Client: My target is a BAR domain-containing protein from Strongyloidea, possibly just one domain: MRKALETFQDFLPQDKAAQIAKICTILENAAKCKRDFQIKKRACIRHLRRFDSLEYKALAESRENFNQCVFSRFILARSAMDLAKHEVKQAKTTEQIERRAVLYQQQVEHFDEQCNKVIKLLEELPSIKTAHSKDLTELTRCSREYHLAMLALFK

My starting design is a 65-residue minibinder: MSDDKYEKVLKIAKRLQKDNPDEYKEFQKKYPGLSSEEVAFKFLAFLVQKFEKGEFSIYFLIIYG

Backbone model:
Amino acid sequence: MRKALETFQDFLPQDKAAQIAKICTILENAAKCKRDFQIKKRACIRHLRRFDSLEYKALAESRENFNQCVFSRFILARSAMDLAKHEVKQAKTTEQIERRAVLYQQQVEHFDEQCNKVIKLLEELPSIKTAHSKDLTELTRCSREYHLAMLALFK
Amino acid sequence: MSDDKYEKVLKIAKRLQKDNPDEYKEFQKKYPGLSSEEVAFKFLAFLVQKFEKGEFSIYFLIIYG
């Protein structure tokens, strides 16, 4: 009976057995890398989700109307500036050029104010700009580290 | 000049559009008469609102990453 077991083992090429062992090691290391990444990802996501509380939902309804107004005014200000610029280009007299240039400059200034409001809104998303930046940077770093580790395992 | 600030906001809006093509395509159907830039800014506003309502949004990985 020893011969049947040895015959079976003798028919497994040594290079095939070594390849299988290497693949199993790679898969075990890949599974560990994936588990480690999932743990870190869950920690980052948990920290980000604190904004779904009831208090934030009540505040979010009022702020939704404000934010829509800011973006709507930004879009309209761009269109008004573009129209005023076009009207300068269509002017036929020196007096028309002067008057329309003044109106155009006023629209440029108004549009700059609306740009500042949008940028401020994006930068002032509740203290999350710093905390989310840390969590997102860590998530990005973990994702890159995981990808590089997987590439190294499967070269 | 305000063009630099405009391009900064537009770049953010276009990046979010590029990274979320299926959601943007569905969103775009709501505004058939608007230019692509106008729709991109409305999509940015929509994503800001989802983020402020406490919905996790992978979309802000781009802004703050």

Where does it sit?

Consultant: On a helical surface where target Phe71, Phe74, Val118, Ile119, Leu122 and Leu125 form a hydrophobic patch, bordered by charged Arg63, Glu64, Arg78, Asp112 and Glu123. The binder covers it mainly with helices 1 and 3. All structures and binding changes here are computed predictions, unconfirmed by measurement.

Client: The first trial is K53R/G54L. Binder Lys53, in helix 3, forms a salt bridge with target Glu64; Gly54, in the following loop, has no steady contact. What happens to affinity?

Consultant: It is predicted to stay about level, so the starting design remains the baseline. Arg53 keeps the bridge and Leu54 finds no lasting partner. The pose shifts, bringing binder Glu55 and Tyr59 against target His132 without evident benefit.

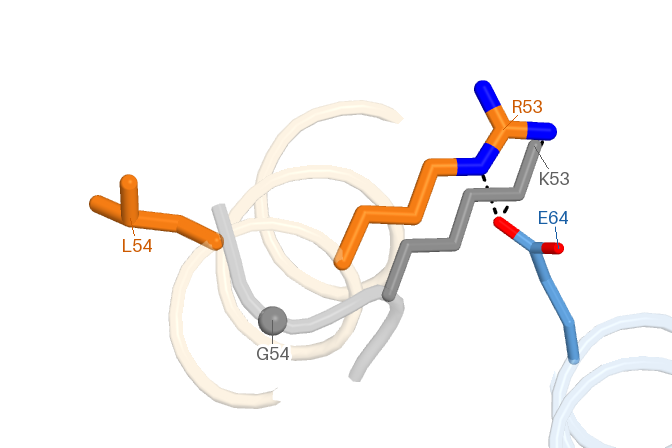
K53R/G54L near target Glu64, with the old binder laid onto the new pose, old side chains gray, new ones orange and target residues blue. Dashes in these pictures mark polar contacts in a single prediction; only those that persist from model to model count as bonds in the text.

Client: Binder Ser2, in helix 1, rests against target Asp112. Is S2P likely to gain or lose affinity?

Consultant: Likely neither; predicted affinity holds, and the baseline stays. In a shifted pose, Pro2 also reaches target Val108 and Phe111, but that extra contact apparently adds little.

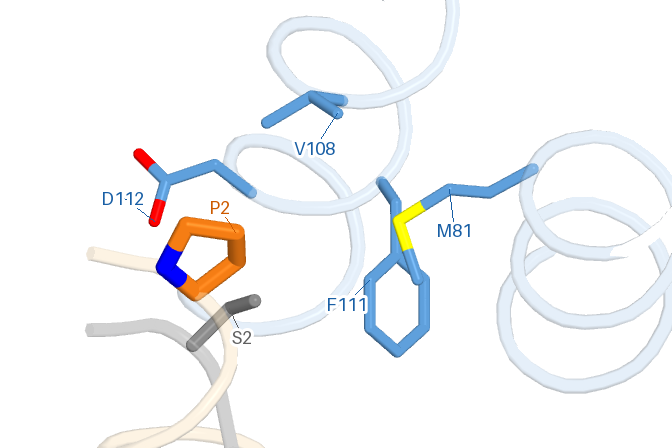
S2P beside target Val108, Phe111 and Asp112.

Client: In helix 3, binder Val48 touches target Phe71 and Leu125, and binder Phe51 also touches Leu125. How does V48L/F51V rate for affinity?

Consultant: Negative, by prediction, with no reliable placement of the binder. Leucine may crowd one spot while valine underfills the other, but the effects aren't separated.

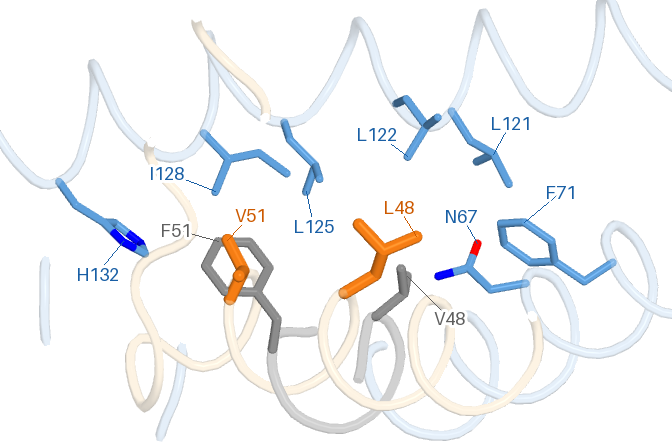
V48L/F51V among target Phe71, Leu122, Leu125 and Ile128.

Client: Binder Glu52 pairs with target Arg63, hydrogen-bonds to Asn67 and shares Leu125 with binder Val48. Tell me what V48I/E52F does to affinity.

Consultant: It leaves modelled affinity about unchanged and isn't kept. The pose shifts, Ile48 adds target Leu122, and Phe52 lies against target Arg63, Leu125 and Ile128. New packing may offset the lost polar bonds.

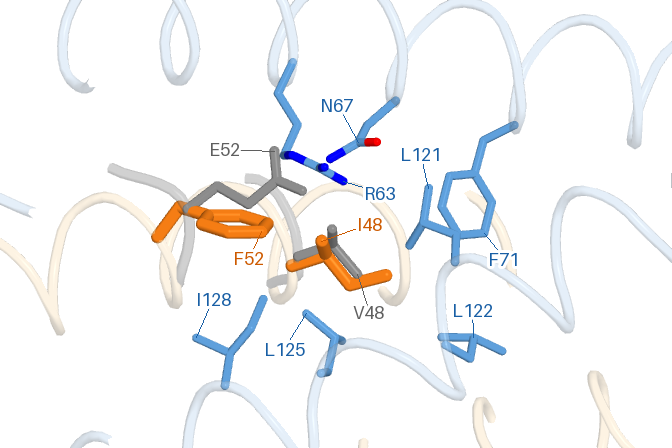
V48I/E52F near target Arg63, Phe71 and Leu125, with the old binder laid onto the new pose.

Client: Would F51L alone, replacing the binder's ring against target Leu125, gain or lose affinity?

Consultant: It is expected to lose affinity, and no dependable pose emerges. Leucine is still hydrophobic, so the ring's size or flat shape probably matters.

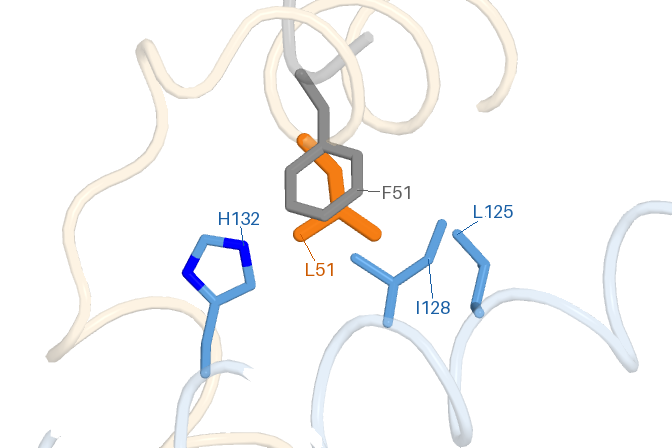
F51L beside target Leu125, Ile128 and His132.

Client: Binder Val9, in helix 1, nestles against target Phe74, Val118 and Ile119. Rate V9N for affinity.

Consultant: Negative in the prediction, with the binder's position uncertain. Asparagine's amide would probably give up water without finding hydrogen-bond partners among those nonpolar side chains.

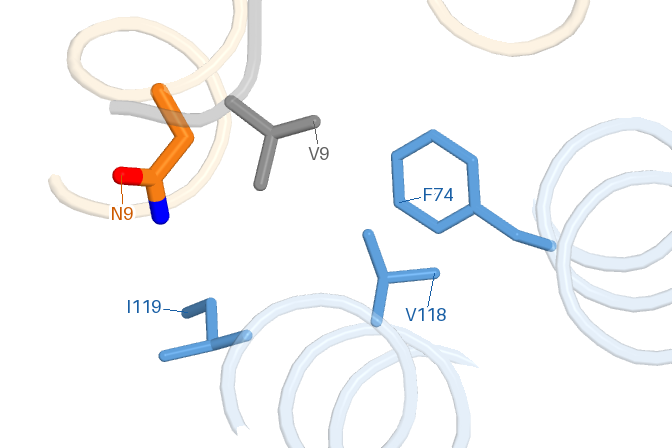
V9N laid onto the earlier pose, with target Phe74, Val118 and Ile119.

Client: One turn away, binder Tyr6 lies against target Phe74, Arg78 and Phe111. What does Y6E do?

Consultant: It lowers predicted affinity, leaving no trustworthy pose. Glutamate could in principle pair with the arginine, but it probably cannot replace a ring packed against aromatic neighbours.

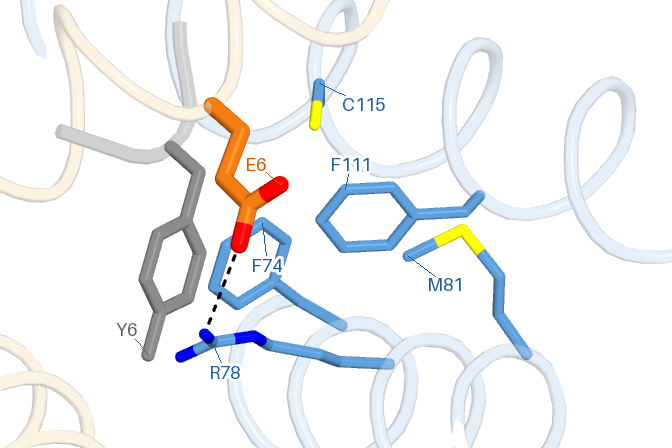
Y6E among target Phe74, Arg78 and Phe111.

Client: Binder Lys8, also in helix 1, only grazes target Glu123. Is K8E likely to gain or lose?

Consultant: Likely to lose affinity, the predictions say, and the docking is unresolved. So faint a contact explains little, though repulsion from Glu123 is plausible.

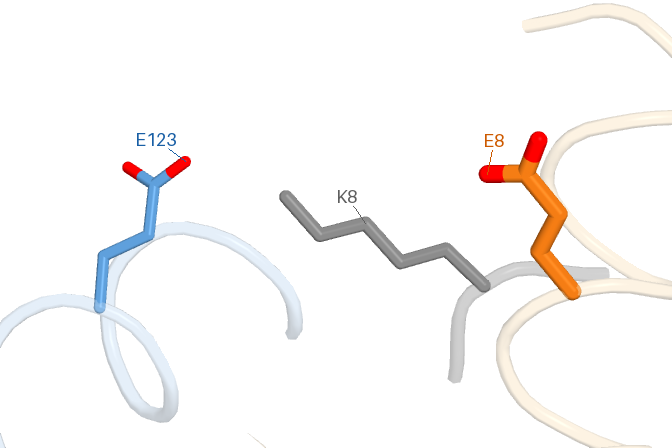
K8E near target Glu123.

Client: Binder Ala45, in helix 3, sits against target Phe71. Is A45V positive, negative or null?

Consultant: Negative for computed affinity, with no settled pose. The helices may approach too closely here to admit a branched side chain.

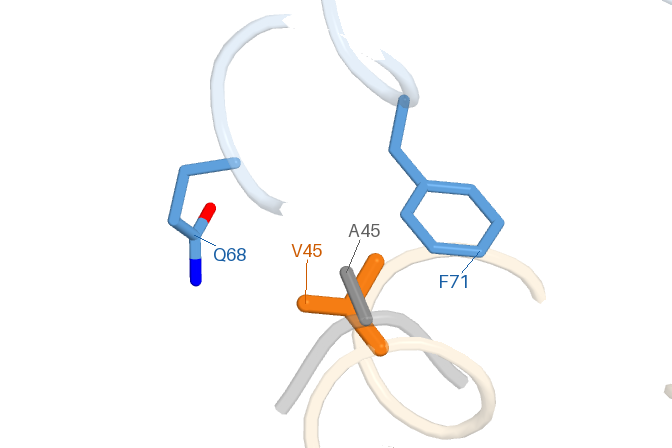
A45V beside target Gln68 and Phe71.

Client: V9F/E52D changes the binder's valine on target Phe74, Val118 and Ile119, and its glutamate bridging to target Arg63. What happens to affinity?

Consultant: It is predicted to fall, and the new contacts can't be read reliably. Phenylalanine may be too bulky, or aspartate too short for the bridge; either could be responsible.

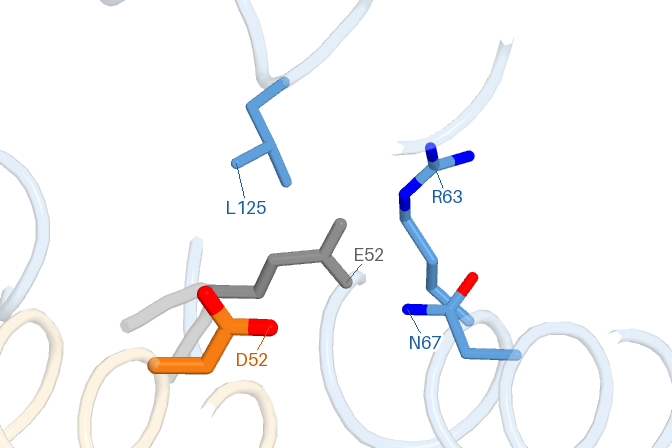
E52D near target Arg63, Asn67 and Leu125, with the variant laid onto the earlier pose.

Client: V9I/K53L changes that same valine and the binder lysine paired with target Glu64. Gain or loss?

Consultant: A large predicted gain, making this the new baseline. The pose shifts, and Ile9 keeps valine's partners while adding target Cys115. Leu53 loses the bridge and merely brushes target Tyr56 and Ala60, while binder Phe56 meets that tyrosine and binder Val48 reaches target Leu121. Fuller packing at position 9 is a plausible reason, but neither mutation is tested alone.

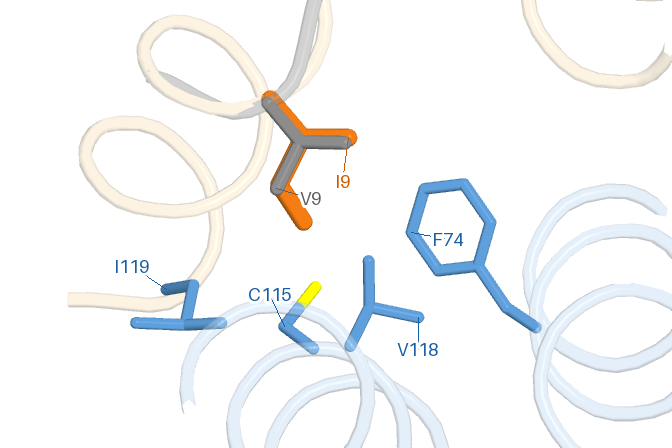
V9I among target Phe74, Cys115, Val118 and Ile119, with the old binder laid onto the new pose.

Client: Rate L53R, replacing the binder leucine that skims target Tyr56 and Ala60.

Consultant: Positive for predicted affinity, so Arg53 joins Ile9 in the baseline. It packs against target Glu64 and restores the salt bridge, and the backbone of binder Ala45 hydrogen-bonds to target Gln68. The contacts just gained by binder Phe56 and Val48 disappear. A positive charge seems to suit this acidic edge better than leucine does.

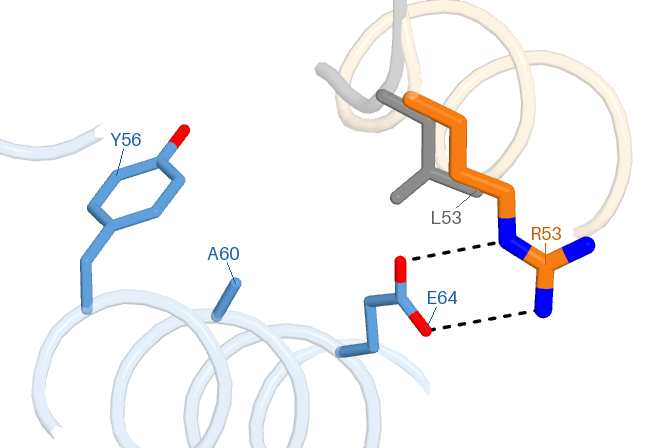
L53R near target Tyr56, Ala60 and Glu64.

Client: What does Y6D do, removing the binder's ring from target Phe74, Arg78 and Phe111?

Consultant: It sharply lowers predicted affinity, with no credible pose. Both acids fare poorly here, suggesting that ring packing matters more than a charge complementary to Arg78.

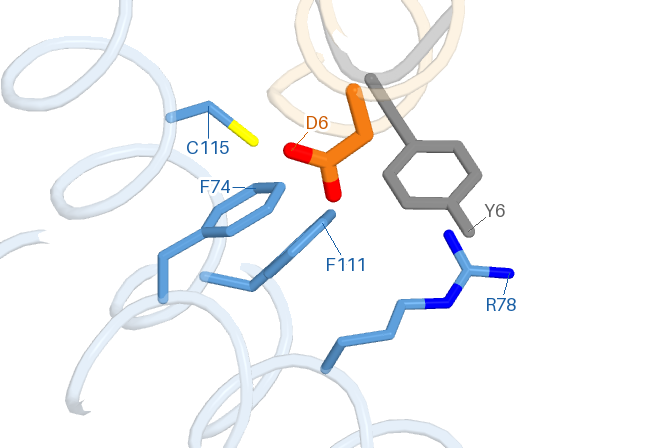
Y6D laid onto the earlier pose, with target Phe74, Arg78 and Phe111.

Client: In this baseline, binder Lys8 forms a salt bridge with target Glu123. Binder Gln17 and Lys25, in helices 1 and 2, have no steady target partners. Does K8R/Q17E/K25E gain or lose?

Consultant: It is expected to lose affinity and is set aside. Arg8 only grazes target Ile119 and Glu123, although binder Lys42 and Val48 gain packing. The lost bridge or the added negative charge could be responsible.

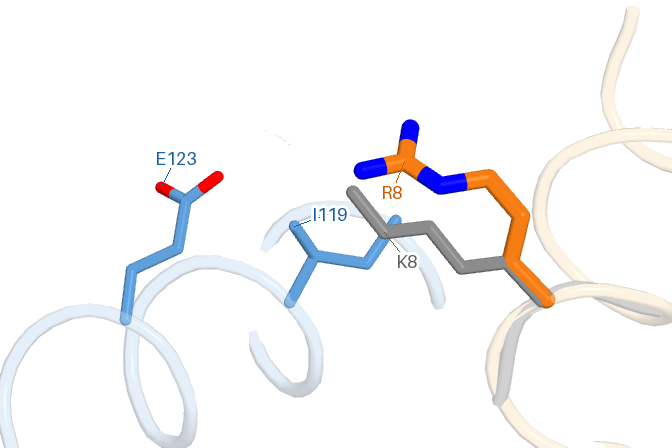
K8R near target Ile119 and Glu123.

Client: Binder Ser2 now touches target Phe111 and hydrogen-bonds to Asp112. Binder Glu52 bridges to target Arg63, and loop residue Ser57 makes no steady contact. Rate S2A/E52M/S57D.

Consultant: Positive, as modelled, and all three enter the baseline. Ala2 keeps the packing without the hydrogen bond, Met52 trades the bridge for contact with target Ile128, and Asp57 stays unengaged. Alanine may favor the helix and methionine may suit its nonpolar neighbour, but the credit can't be assigned.

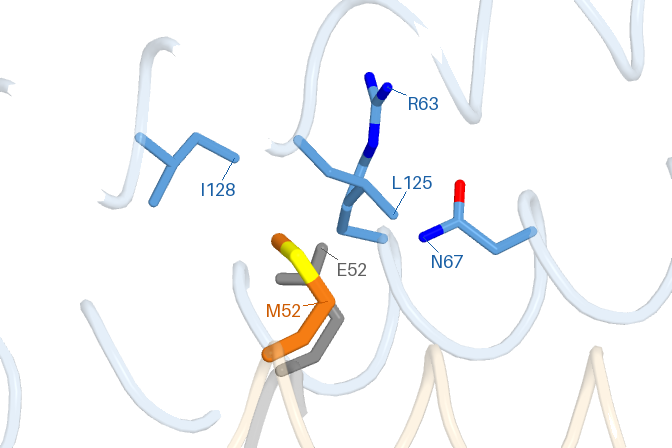
E52M among target Arg63, Asn67, Leu125 and Ile128.

Client: Binder Ala45 touches target Phe71 and bonds through its backbone to target Gln68. What does A45N do?

Consultant: It greatly lowers computed affinity. Asn45 still meets Phe71, but the backbone bond goes, as does binder Arg53's packing against target Glu64. As with valine, the likely problem is too little room.

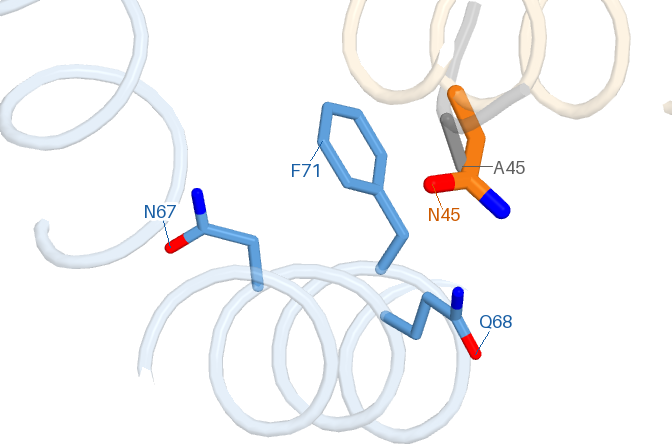
A45N beside target Asn67, Gln68 and Phe71.

Client: Binder Ile9 contacts target Phe74, Cys115, Val118 and Ile119, while binder Val48 contacts target Phe71 and Leu125. Is I9G/V48I likely to gain or lose?

Consultant: A heavy loss is predicted, with no convincing pose. Glycine probably leaves a cavity and loosens helix 1. V48I is tolerated alongside E52F, which casts suspicion on I9G without isolating it.

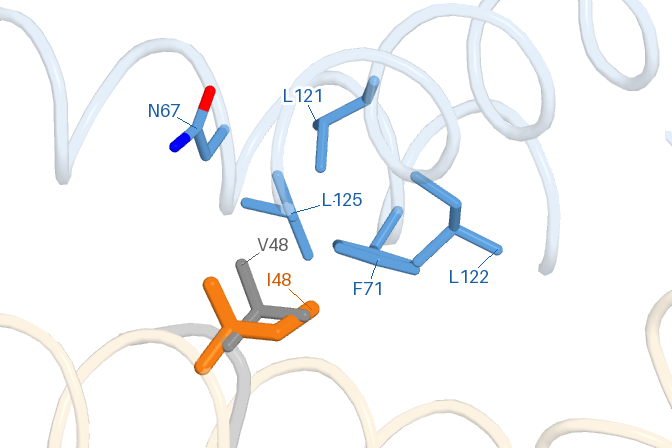
V48I near target Phe71, Leu122 and Leu125, with the variant laid onto the earlier pose.

Client: In helix 1, binder Asp3 hardly reaches target Arg78, and binder Lys8 now has no steady partner. How does D3E/K8R rate?

Consultant: Null for predicted affinity, so the baseline stands. Glu3 forms a salt bridge with target Arg78, and Arg8 with target Glu123. Such peripheral pairs may only just repay the cost of shedding water and losing mobility.

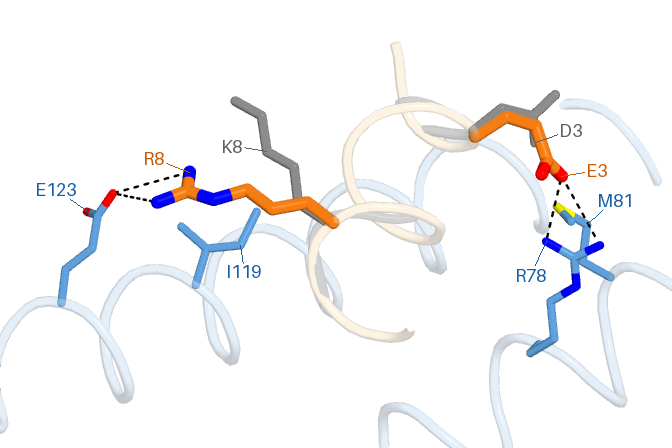
D3E/K8R near target Arg78, Met81, Ile119 and Glu123.

Client: And what does K8R alone do, replacing that unengaged binder lysine?

Consultant: It leaves expected affinity about the same and isn't kept. Arg8 again bridges to target Glu123 without clear benefit. This hints that the loss with K8R/Q17E/K25E involves the other two mutations, though the baseline differs.

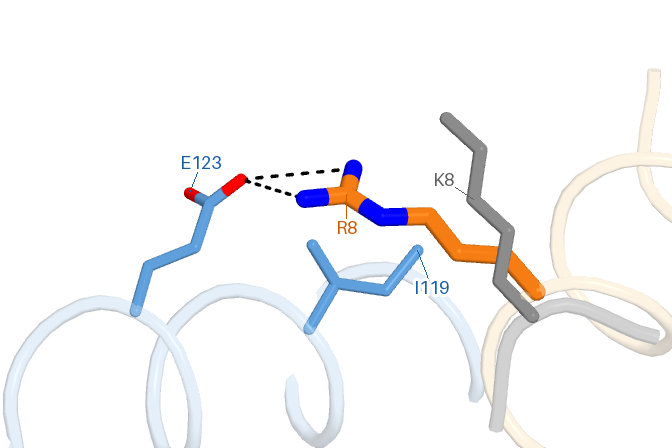
K8R beside target Ile119 and Glu123.

Client: Which design is best overall?

Consultant: The one carrying S2A/V9I/E52M/K53R/S57D, predicted to bind far better than the start, with a confidently modelled interface: MADDKYEKILKIAKRLQKDNPDEYKEFQKKYPGLSSEEVAFKFLAFLVQKFMRGEFDIYFLIIYG

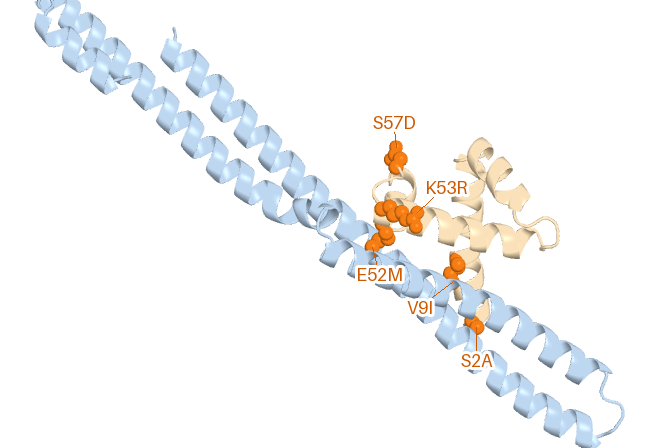
The whole final complex, with the target pale blue, the binder pale orange and side chains that differ from the start as orange spheres.

Client: So what does this target want from a binder?

Consultant: The predictions favor closely fitted hydrophobic packing from two helices. On binder helix 1, that means an aromatic Tyr6 against target Phe74, Arg78 and Phe111, and a medium, branched Ile9 against target Phe74, Cys115, Val118 and Ile119. On helix 3, it means a small Ala45 against target Phe71, with Val48 and the Phe51 ring over target Leu125. Binder Lys5, Phe41 and Leu44 also line the interface, but remain untested.

At the edge, the predictions favor a positive residue at binder position 53, facing target Glu64. Positions 2 and 52 appear more permissive, with alanine and methionine in the best combination. They disfavor acids at 6 or 8, asparagine at 9, larger residues at 45 and smaller ones at 51; glycine and phenylalanine at 9 are suspect too. Extra peripheral salt bridges from positions 3 and 8 bring no clear predicted gain.